The target is profilin from Aspergillus terreus: MGAHSAVWQAAIASHDLSGVEASSAGFTLSPQELSGIAAVYQDPTSGFTNGLTIGGEKFVAIKADDRSIYGKKGKEGIVVVKAKSCVMIAHHGESVQTTNAATVVENLVDYINKYS

The starting binder is a nanobody, numbered sequentially along its chain: QVQLVESGGGSVQAGGSLRLSCAASGNISSIQSMGWFRQGPGKEREGVASINRGDGNTYYTDSVKGRFTISQDNAKNTIYLQMNSLKPEDTAMYFCAGPDNPFGLILYRGLYPYWGRGTQVTVSS

Modelled complex:
């Protein structure tokens, strides 16, 4: 079960990925999924090789560095960006390009960093 | 540029009602959702309610469910917050907010770049 039918969903997790502080209705991230994100930040090759599960769906990383993880499942994607105070996890449906989703989320994280 | 202007605040006894309005103006084509946040004395700003302007979907924080109703008049680019059965803990400065992003039903203040100046609501016991 996943949130693949929605055009956009997101969650705000604590910076240490210990929990979710806010989220779109129906977009549920388990502690195991948060730990999976943390593992990709620690070792990006795991994201490229093993992927990560977000909202019950598996995505393969197409970019992963110390700030940002982009992943794909067909035409759907995820964008995870680490802010100073939190981690933003976004999912986009098939009608959105991952590069456009990434721009939106990166700009929001810049805003959060500026005023948080 | 987006401008948000709140109105309708005031003082009321517990159990009473107030209706807040927020009019949006300027380059509002990118504003897909709008919402209400509040900040009580010595507290952090918290989300109250939000509405998607296109489909009318709403979200409420648990403490106001059943008492507050968010609504909109898109012809006037205005949202409303009907506040019934008011309690002293509802006392706060109420802010209208709008995101320029698709995540406007998430009641997290960091996602909202546009804010009004606020309108004070005071509920006496």
């Amino acid at each position: 079960m996943g949130a693949h039918s929605a055009v956009w969903q997101a969650a705000i997790a604590s910076h240490d990925l210990s929990g979710v502080e806010a989220s779109s209705a129906g977009f549920t991230l388990s502690p195991q999924e948060l730990s999976g994100i943390a593992a990709v930040y620690q070792d990006p090759t795991s994201g490229f090789t093993n992927g990560l599960t977000i909202g019950g769906e598996k995505f393969v990383a197409i970019k992963a560095d110390d700030r940002s993880i982009y992943g794909k499942k067909g035409k759907e994607g995820i964008v995870v960006v680490k802010a100073k105070s939190c981690v933003m996890i976004a999912h986009h449906g098939e009608s959105v390009q991952t590069t456009n989703a990434a721009t939106v989320v990166e700009n929001l994280v810049d805003y959060i960093n500026k005023y948080s | 540029q987006v401008q948000l202007v709140e109105s309708g605040g005031g003082s009321v006894q517990a159990g009473g009602s107030l209706r807040l309005s927020c009019a949006a103006s300027g380059n509002i084509s990118s504003i897909q959702s709008m919402g209400w946040f509040r900040q009580g004395p010595g507290k952090e700003r918290e989300g109250v309610a939000s509405i998607n302007r296109g489909d009318g979907n709403t979200y409420y924080t648990d403490s106001v469910k059943g008492r507050f109703t968010i609504s909109q008049d898109n012809a006037k680019n205005t949202i409303y917050l009907q506040m019934n059965s008011l309690k002293p803990e509802d006392t706060a400065m109420y802010f209208c907010a709008g995101p320029d992003n698709p995540f406007g039903l998430i009641l997290y203040r960091g996602l909202y770049p546009y804010w009004g100046r606020g309108t004070q609501v005071t509920v006496s016991s």

All structures and binding outcomes here are computed predictions, not lab measurements.

Does N101I/F103H/L105F, in the binder's CDR3 loop, strengthen or weaken the complex? Asn101 touches profilin's Leu108, Phe103 covers its Trp8, Ala10, Met88 and Leu108, and Leu105 has no steady partner. The prediction is that it strengthens it, making this the running best. The pose shifts: Phe105 takes over most of Phe103's nonpolar patch, His103 only grazes the target, and Ile101 and Asp100 meet profilin's Tyr111. The aromatic anchor seems to have moved along the loop, though no single substitution can be credited.

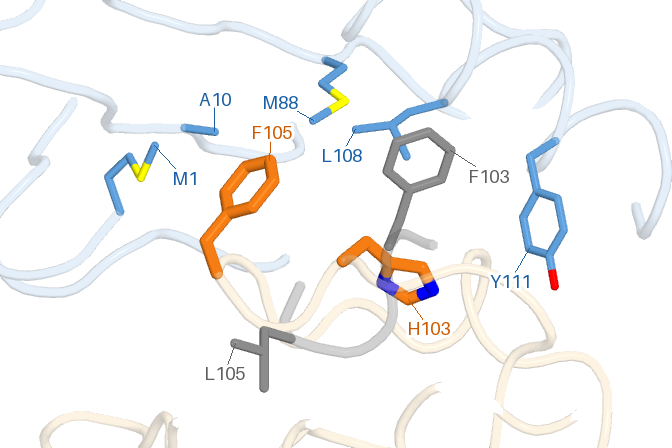
F103H/L105F near profilin's Ala10, Met88, Leu108 and Tyr111, with the old binder laid onto the new pose, old side chains gray, new ones orange and target residues blue. Only one of the repeated predictions is pictured each time, with dashes for its possible hydrogen bonds; the text follows the consensus of the predictions, so the two can differ.

Is F105Y/I106K an improvement or a regression? Phe105 rests on profilin's Ala10, Met88 and Leu108, and Ile106 on its Ala10, Ala11, Ile12 and Ala22. A large predicted regression, with no reliable placement for the binder. Both substitutions bring polar groups to a greasy surface, and either could be responsible.

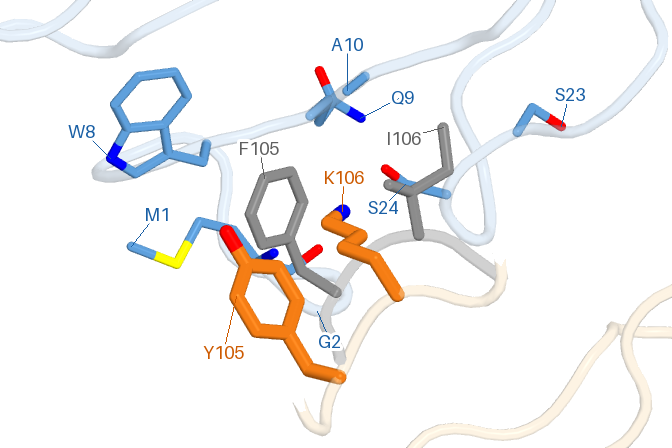
F105Y/I106K laid onto the earlier pose, near profilin's Trp8, Ala10, Ser23 and Ser24.

Does P113S weaken the interaction? The binder's Pro113 lies against Tyr111 and Tyr115 on a target helix. Yes, the modelled interaction weakens sharply and the docking becomes uncertain. Proline stiffens the backbone and offers aromatic rings a nonpolar face, and serine probably supplies neither benefit.

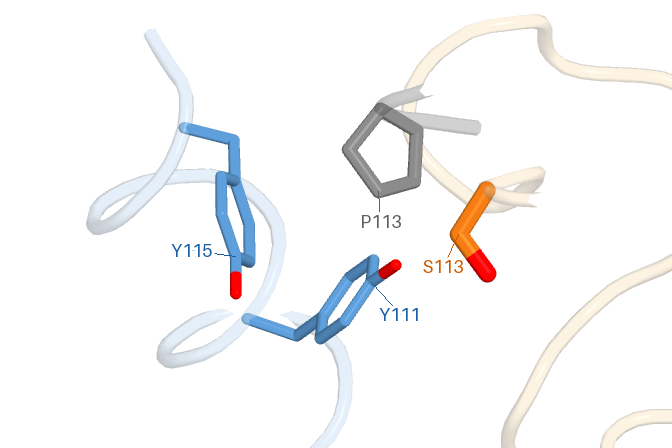
P113S beside profilin's Tyr111 and Tyr115.

What does I106F do to target engagement? Ile106 sits on profilin's strand residues Ala10, Ala11, Ile12 and Ala22. Engagement is predicted to be much weaker, and no trustworthy pose emerges. Phenylalanine is also hydrophobic, so this spot likely selects for isoleucine's compact, branched shape.

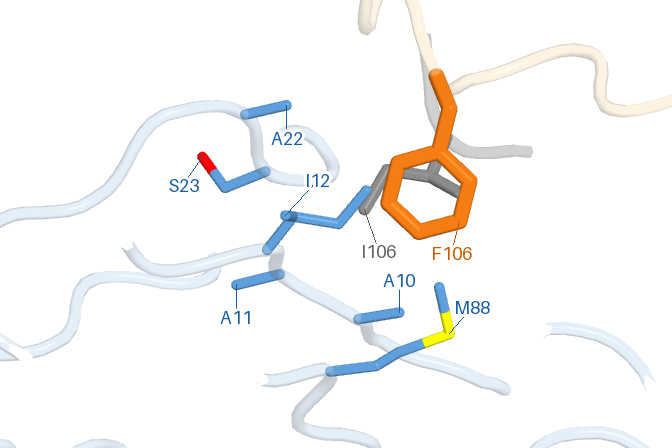
I106F among profilin's Ala10, Ala11, Ile12 and Ala22.

Compared with the running best, does I101L/I106A improve binding? Ile101 leans on the target's Tyr111, while Ile106 covers those same strands. No, predicted binding falls steeply, leaving the binder's position unresolved. Alanine may leave a gap over the strands, but leucine's different branching could also contribute.

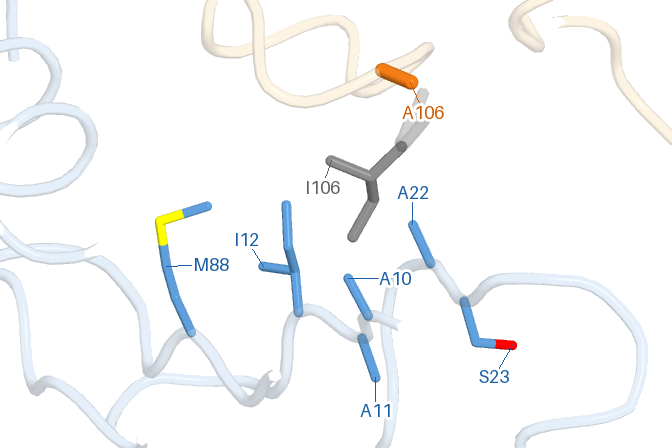
I106A among profilin's Ala10, Ala11, Ile12 and Ala22.

Does F105Y alone strengthen or weaken the complex? Phe105's ring contacts profilin's Ala10, Met88 and Leu108. It greatly weakens the modelled complex, which has no dependable pose. The added hydroxyl probably lacks room or a hydrogen-bond partner here, and it would have sufficed to spoil the earlier F105Y/I106K round.

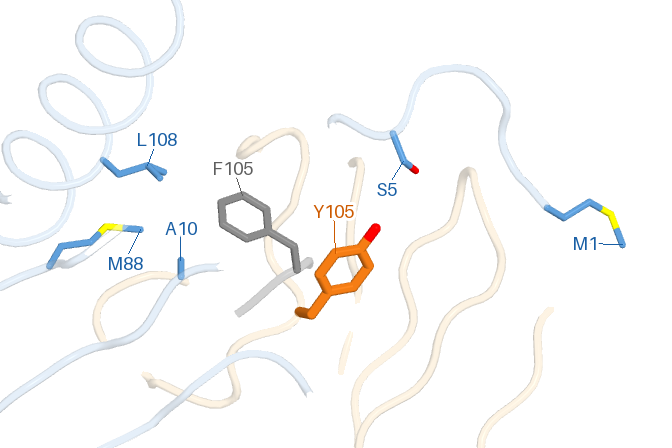
F105Y near profilin's Ala10, Met88 and Leu108.

Is D100N/H103Y a step forward or back? Asp100 nestles against the target's Tyr111, with side-chain and backbone hydrogen bonds, while His103 brushes its Leu108 and Tyr111. Predicted binding takes a long step back, with no clear docking. Losing the charge may weaken the bond to the tyrosine, or the larger ring at 103 may crowd the helix.

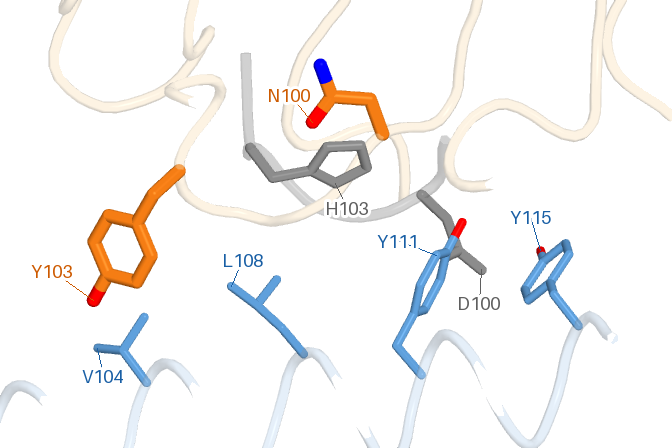
D100N/H103Y near profilin's Val104, Leu108, Tyr111 and Tyr115.

Does P99A loosen the interaction? The binder's Pro99 only just reaches profilin's Tyr111. No, the computed interaction tightens greatly, and this becomes the running best. Ala99 now sits properly against the tyrosine. Removing proline's backbone constraint plausibly lets the start of CDR3 settle closer to the helix.

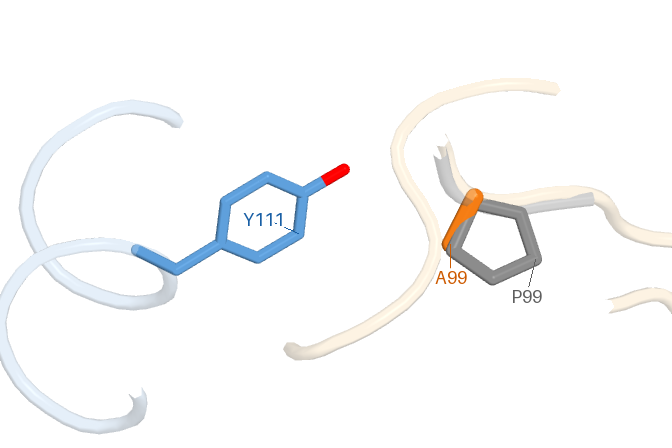
P99A beside profilin's Tyr111.

How does F105L/Y108R affect engagement? Phe105 occupies its nonpolar patch, and the binder's Tyr108 contacts profilin's Ile12, Ala22, Cys86 and Ile112. Much weaker engagement is expected. In a shifted pose, Arg108 forms a salt bridge with profilin's Glu21, Leu105 merely skims its Ser23, and Asp100 loses its Tyr111 contacts. The ion pair apparently cannot repay the lost packing of the aromatic rings.

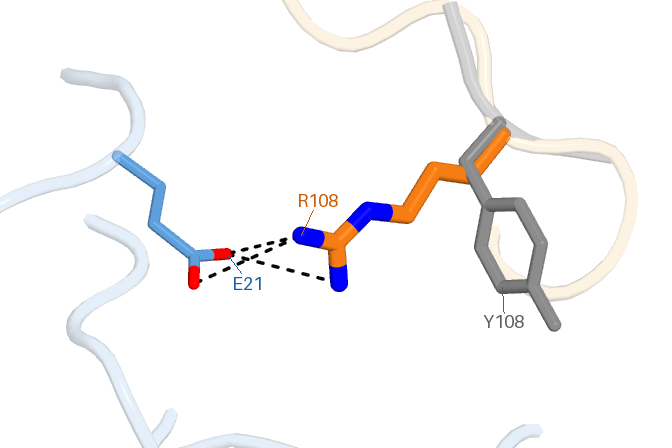
Y108R beside profilin's Glu21, with the old binder laid onto the new pose.

Does P102K/L107I bind better than the running best? Pro102 has no consistent target contact, and Leu107 lightly touches profilin's Ala22. Yes, predicted binding improves, and both substitutions carry forward. Lys102 just reaches profilin's Leu108, and Ile107 stays marginal. New hydrogen bonds appear elsewhere, from framework Asp62 to the target's Gly26 backbone and from Phe105's backbone to its Ser24. The benefit may therefore come indirectly, through loop shape.

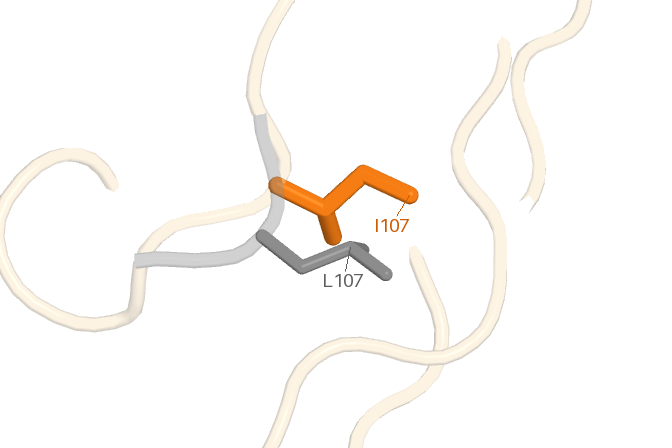
L107I, with no target residue close enough to draw.

Does P113Q strengthen or weaken the complex? Pro113 still rests against profilin's Tyr111 and Tyr115. It weakens it, according to the prediction. Gln113 keeps the Tyr115 contact and hydrogen-bonds to Tyr111, but Ala99 loses its contact with that ring and Asp100 its side-chain bond. As with serine, losing proline probably unsettles the arrangement around the tyrosines.

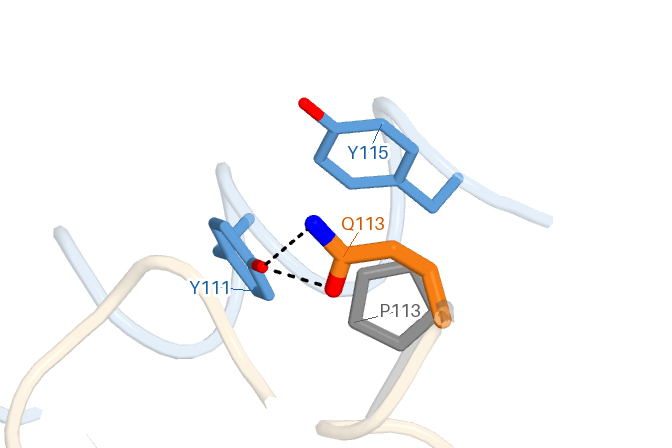
P113Q beside profilin's Tyr111 and Tyr115.

Is D100M/K102Y/G110I an improvement or a regression? Asp100 holds the target's Tyr111, while Lys102 and Gly110 graze its Leu108 and Ile112, respectively. A large regression in computed binding. Met100 keeps the backbone bond and reaches profilin's Tyr115, Ile110 meets its Ile112 and Ser116, and Tyr102 finds no lasting partner. However, the side-chain bond to Tyr111 disappears, as do Ala99's contact and Asp62's hydrogen bond, and these losses seem to outweigh the added packing.

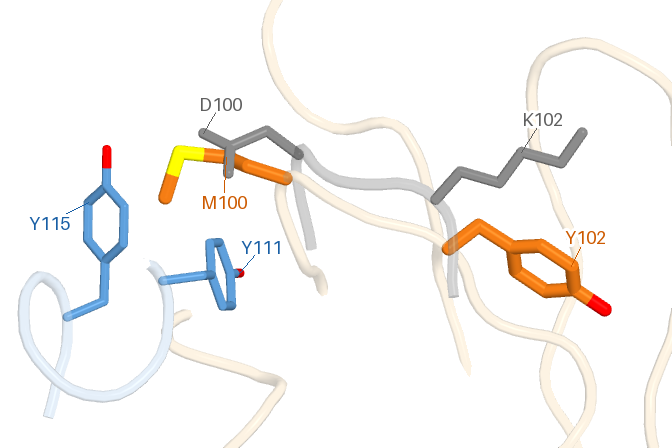
D100M/K102Y near profilin's Tyr111 and Tyr115.

Does G110L weaken the interaction? The binder's Gly110 makes only glancing contact with profilin's Ile112. Yes, the predicted interaction weakens. Leu110 does settle against Ile112, but Phe105's backbone bond to the target's Ser24 is lost. Glycine may allow a loop conformation that bulkier residues disturb.

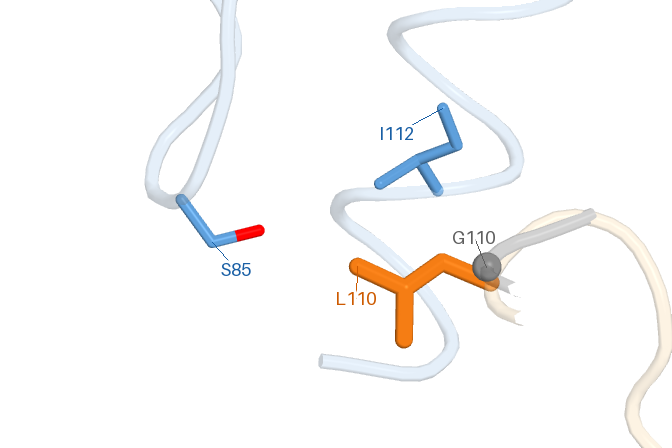
G110L near profilin's Ser85 and Ile112.

What follows for engagement from A99L/H103Y/Y108W? Ala99 touches profilin's Tyr111 and His103 its Leu108, while the binder's Tyr108 now supplements its nonpolar contacts with a hydrogen bond to Glu21. Predicted engagement is much weaker. The larger residues keep those nonpolar partners, and Tyr103 adds profilin's Val104, but the Glu21 bond goes, along with the backbone bonds of Asp100 and Phe105. The combined bulk probably nudges the loop out of place.

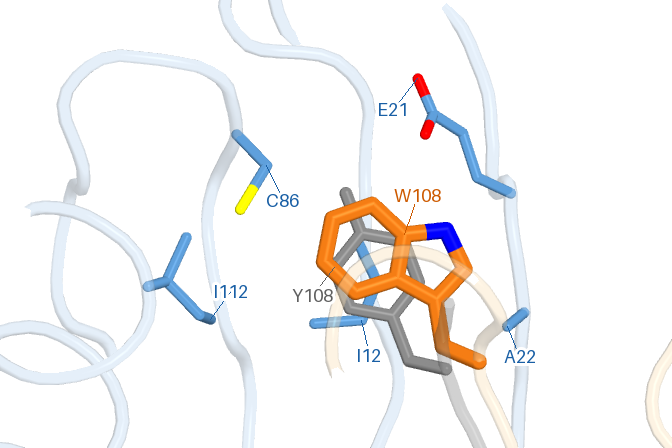
Y108W among profilin's Ile12, Glu21, Ala22, Cys86 and Ile112.

Does D100N/F105L/P113A improve on the running best? Asp100 bonds to profilin's Tyr111, Phe105 now covers its Trp8, Ala10, Val104 and Leu108, and Pro113 meets its Tyr111 and Tyr115. No, modelled binding drops sharply, with no convincing pose. Several apparent anchors change together, so their shares of the loss cannot be separated.

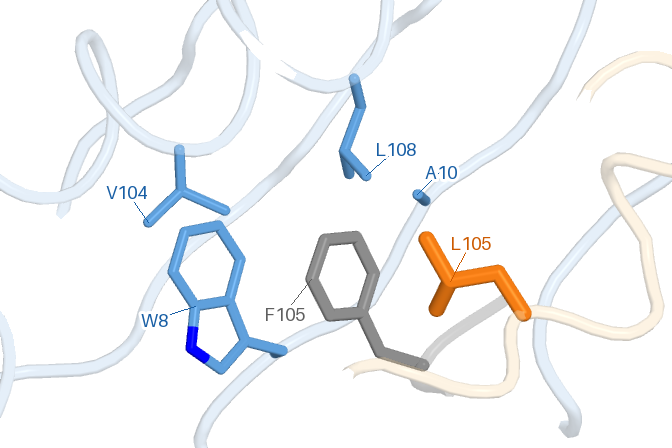
F105L laid onto the earlier pose, near profilin's Trp8, Ala10, Val104 and Leu108.

The best design overall carries P99A/N101I/P102K/F103H/L105F/L107I. It is predicted to bind far better than the start, with a confidently modelled interface.

Its sequence is: QVQLVESGGGSVQAGGSLRLSCAASGNISSIQSMGWFRQGPGKEREGVASINRGDGNTYYTDSVKGRFTISQDNAKNTIYLQMNSLKPEDTAMYFCAGADIKHGFIIYRGLYPYWGRGTQVTVSS

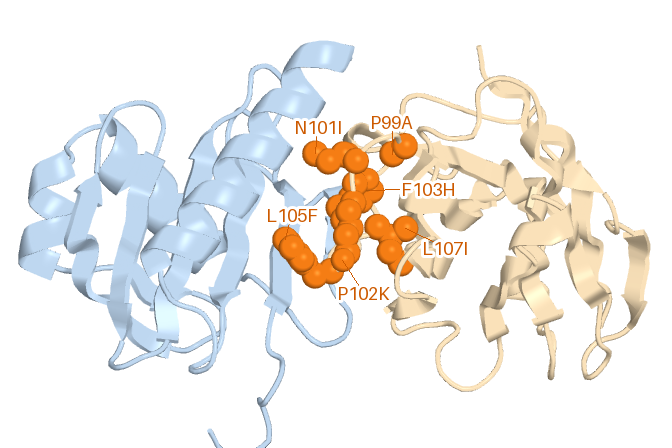
The final complex, with profilin pale blue, the binder pale orange and side chains that differ from the start as orange spheres.

The predictions favor a CDR3 that lays well-fitted nonpolar side chains across profilin's strands and adjoining helix. In the binder, that means phenylalanine at 105, isoleucine at 106 over the alanine-rich strands, and tyrosine at 108, which can also hydrogen-bond to the target's Glu21. Around profilin's Tyr111 and Tyr115, they favor a small alanine at 99, a hydrogen-bonding aspartate at 100, isoleucine at 101 and a rigid proline at 113. The evidence is most direct for 99, 105, 106 and 113, and for keeping glycine at 110, since each was changed alone.

They disfavor a hydroxyl on the ring at 105, an aromatic at 106, polar replacements at 113, and extra bulk that gains a local contact while costing hydrogen bonds elsewhere in the loop.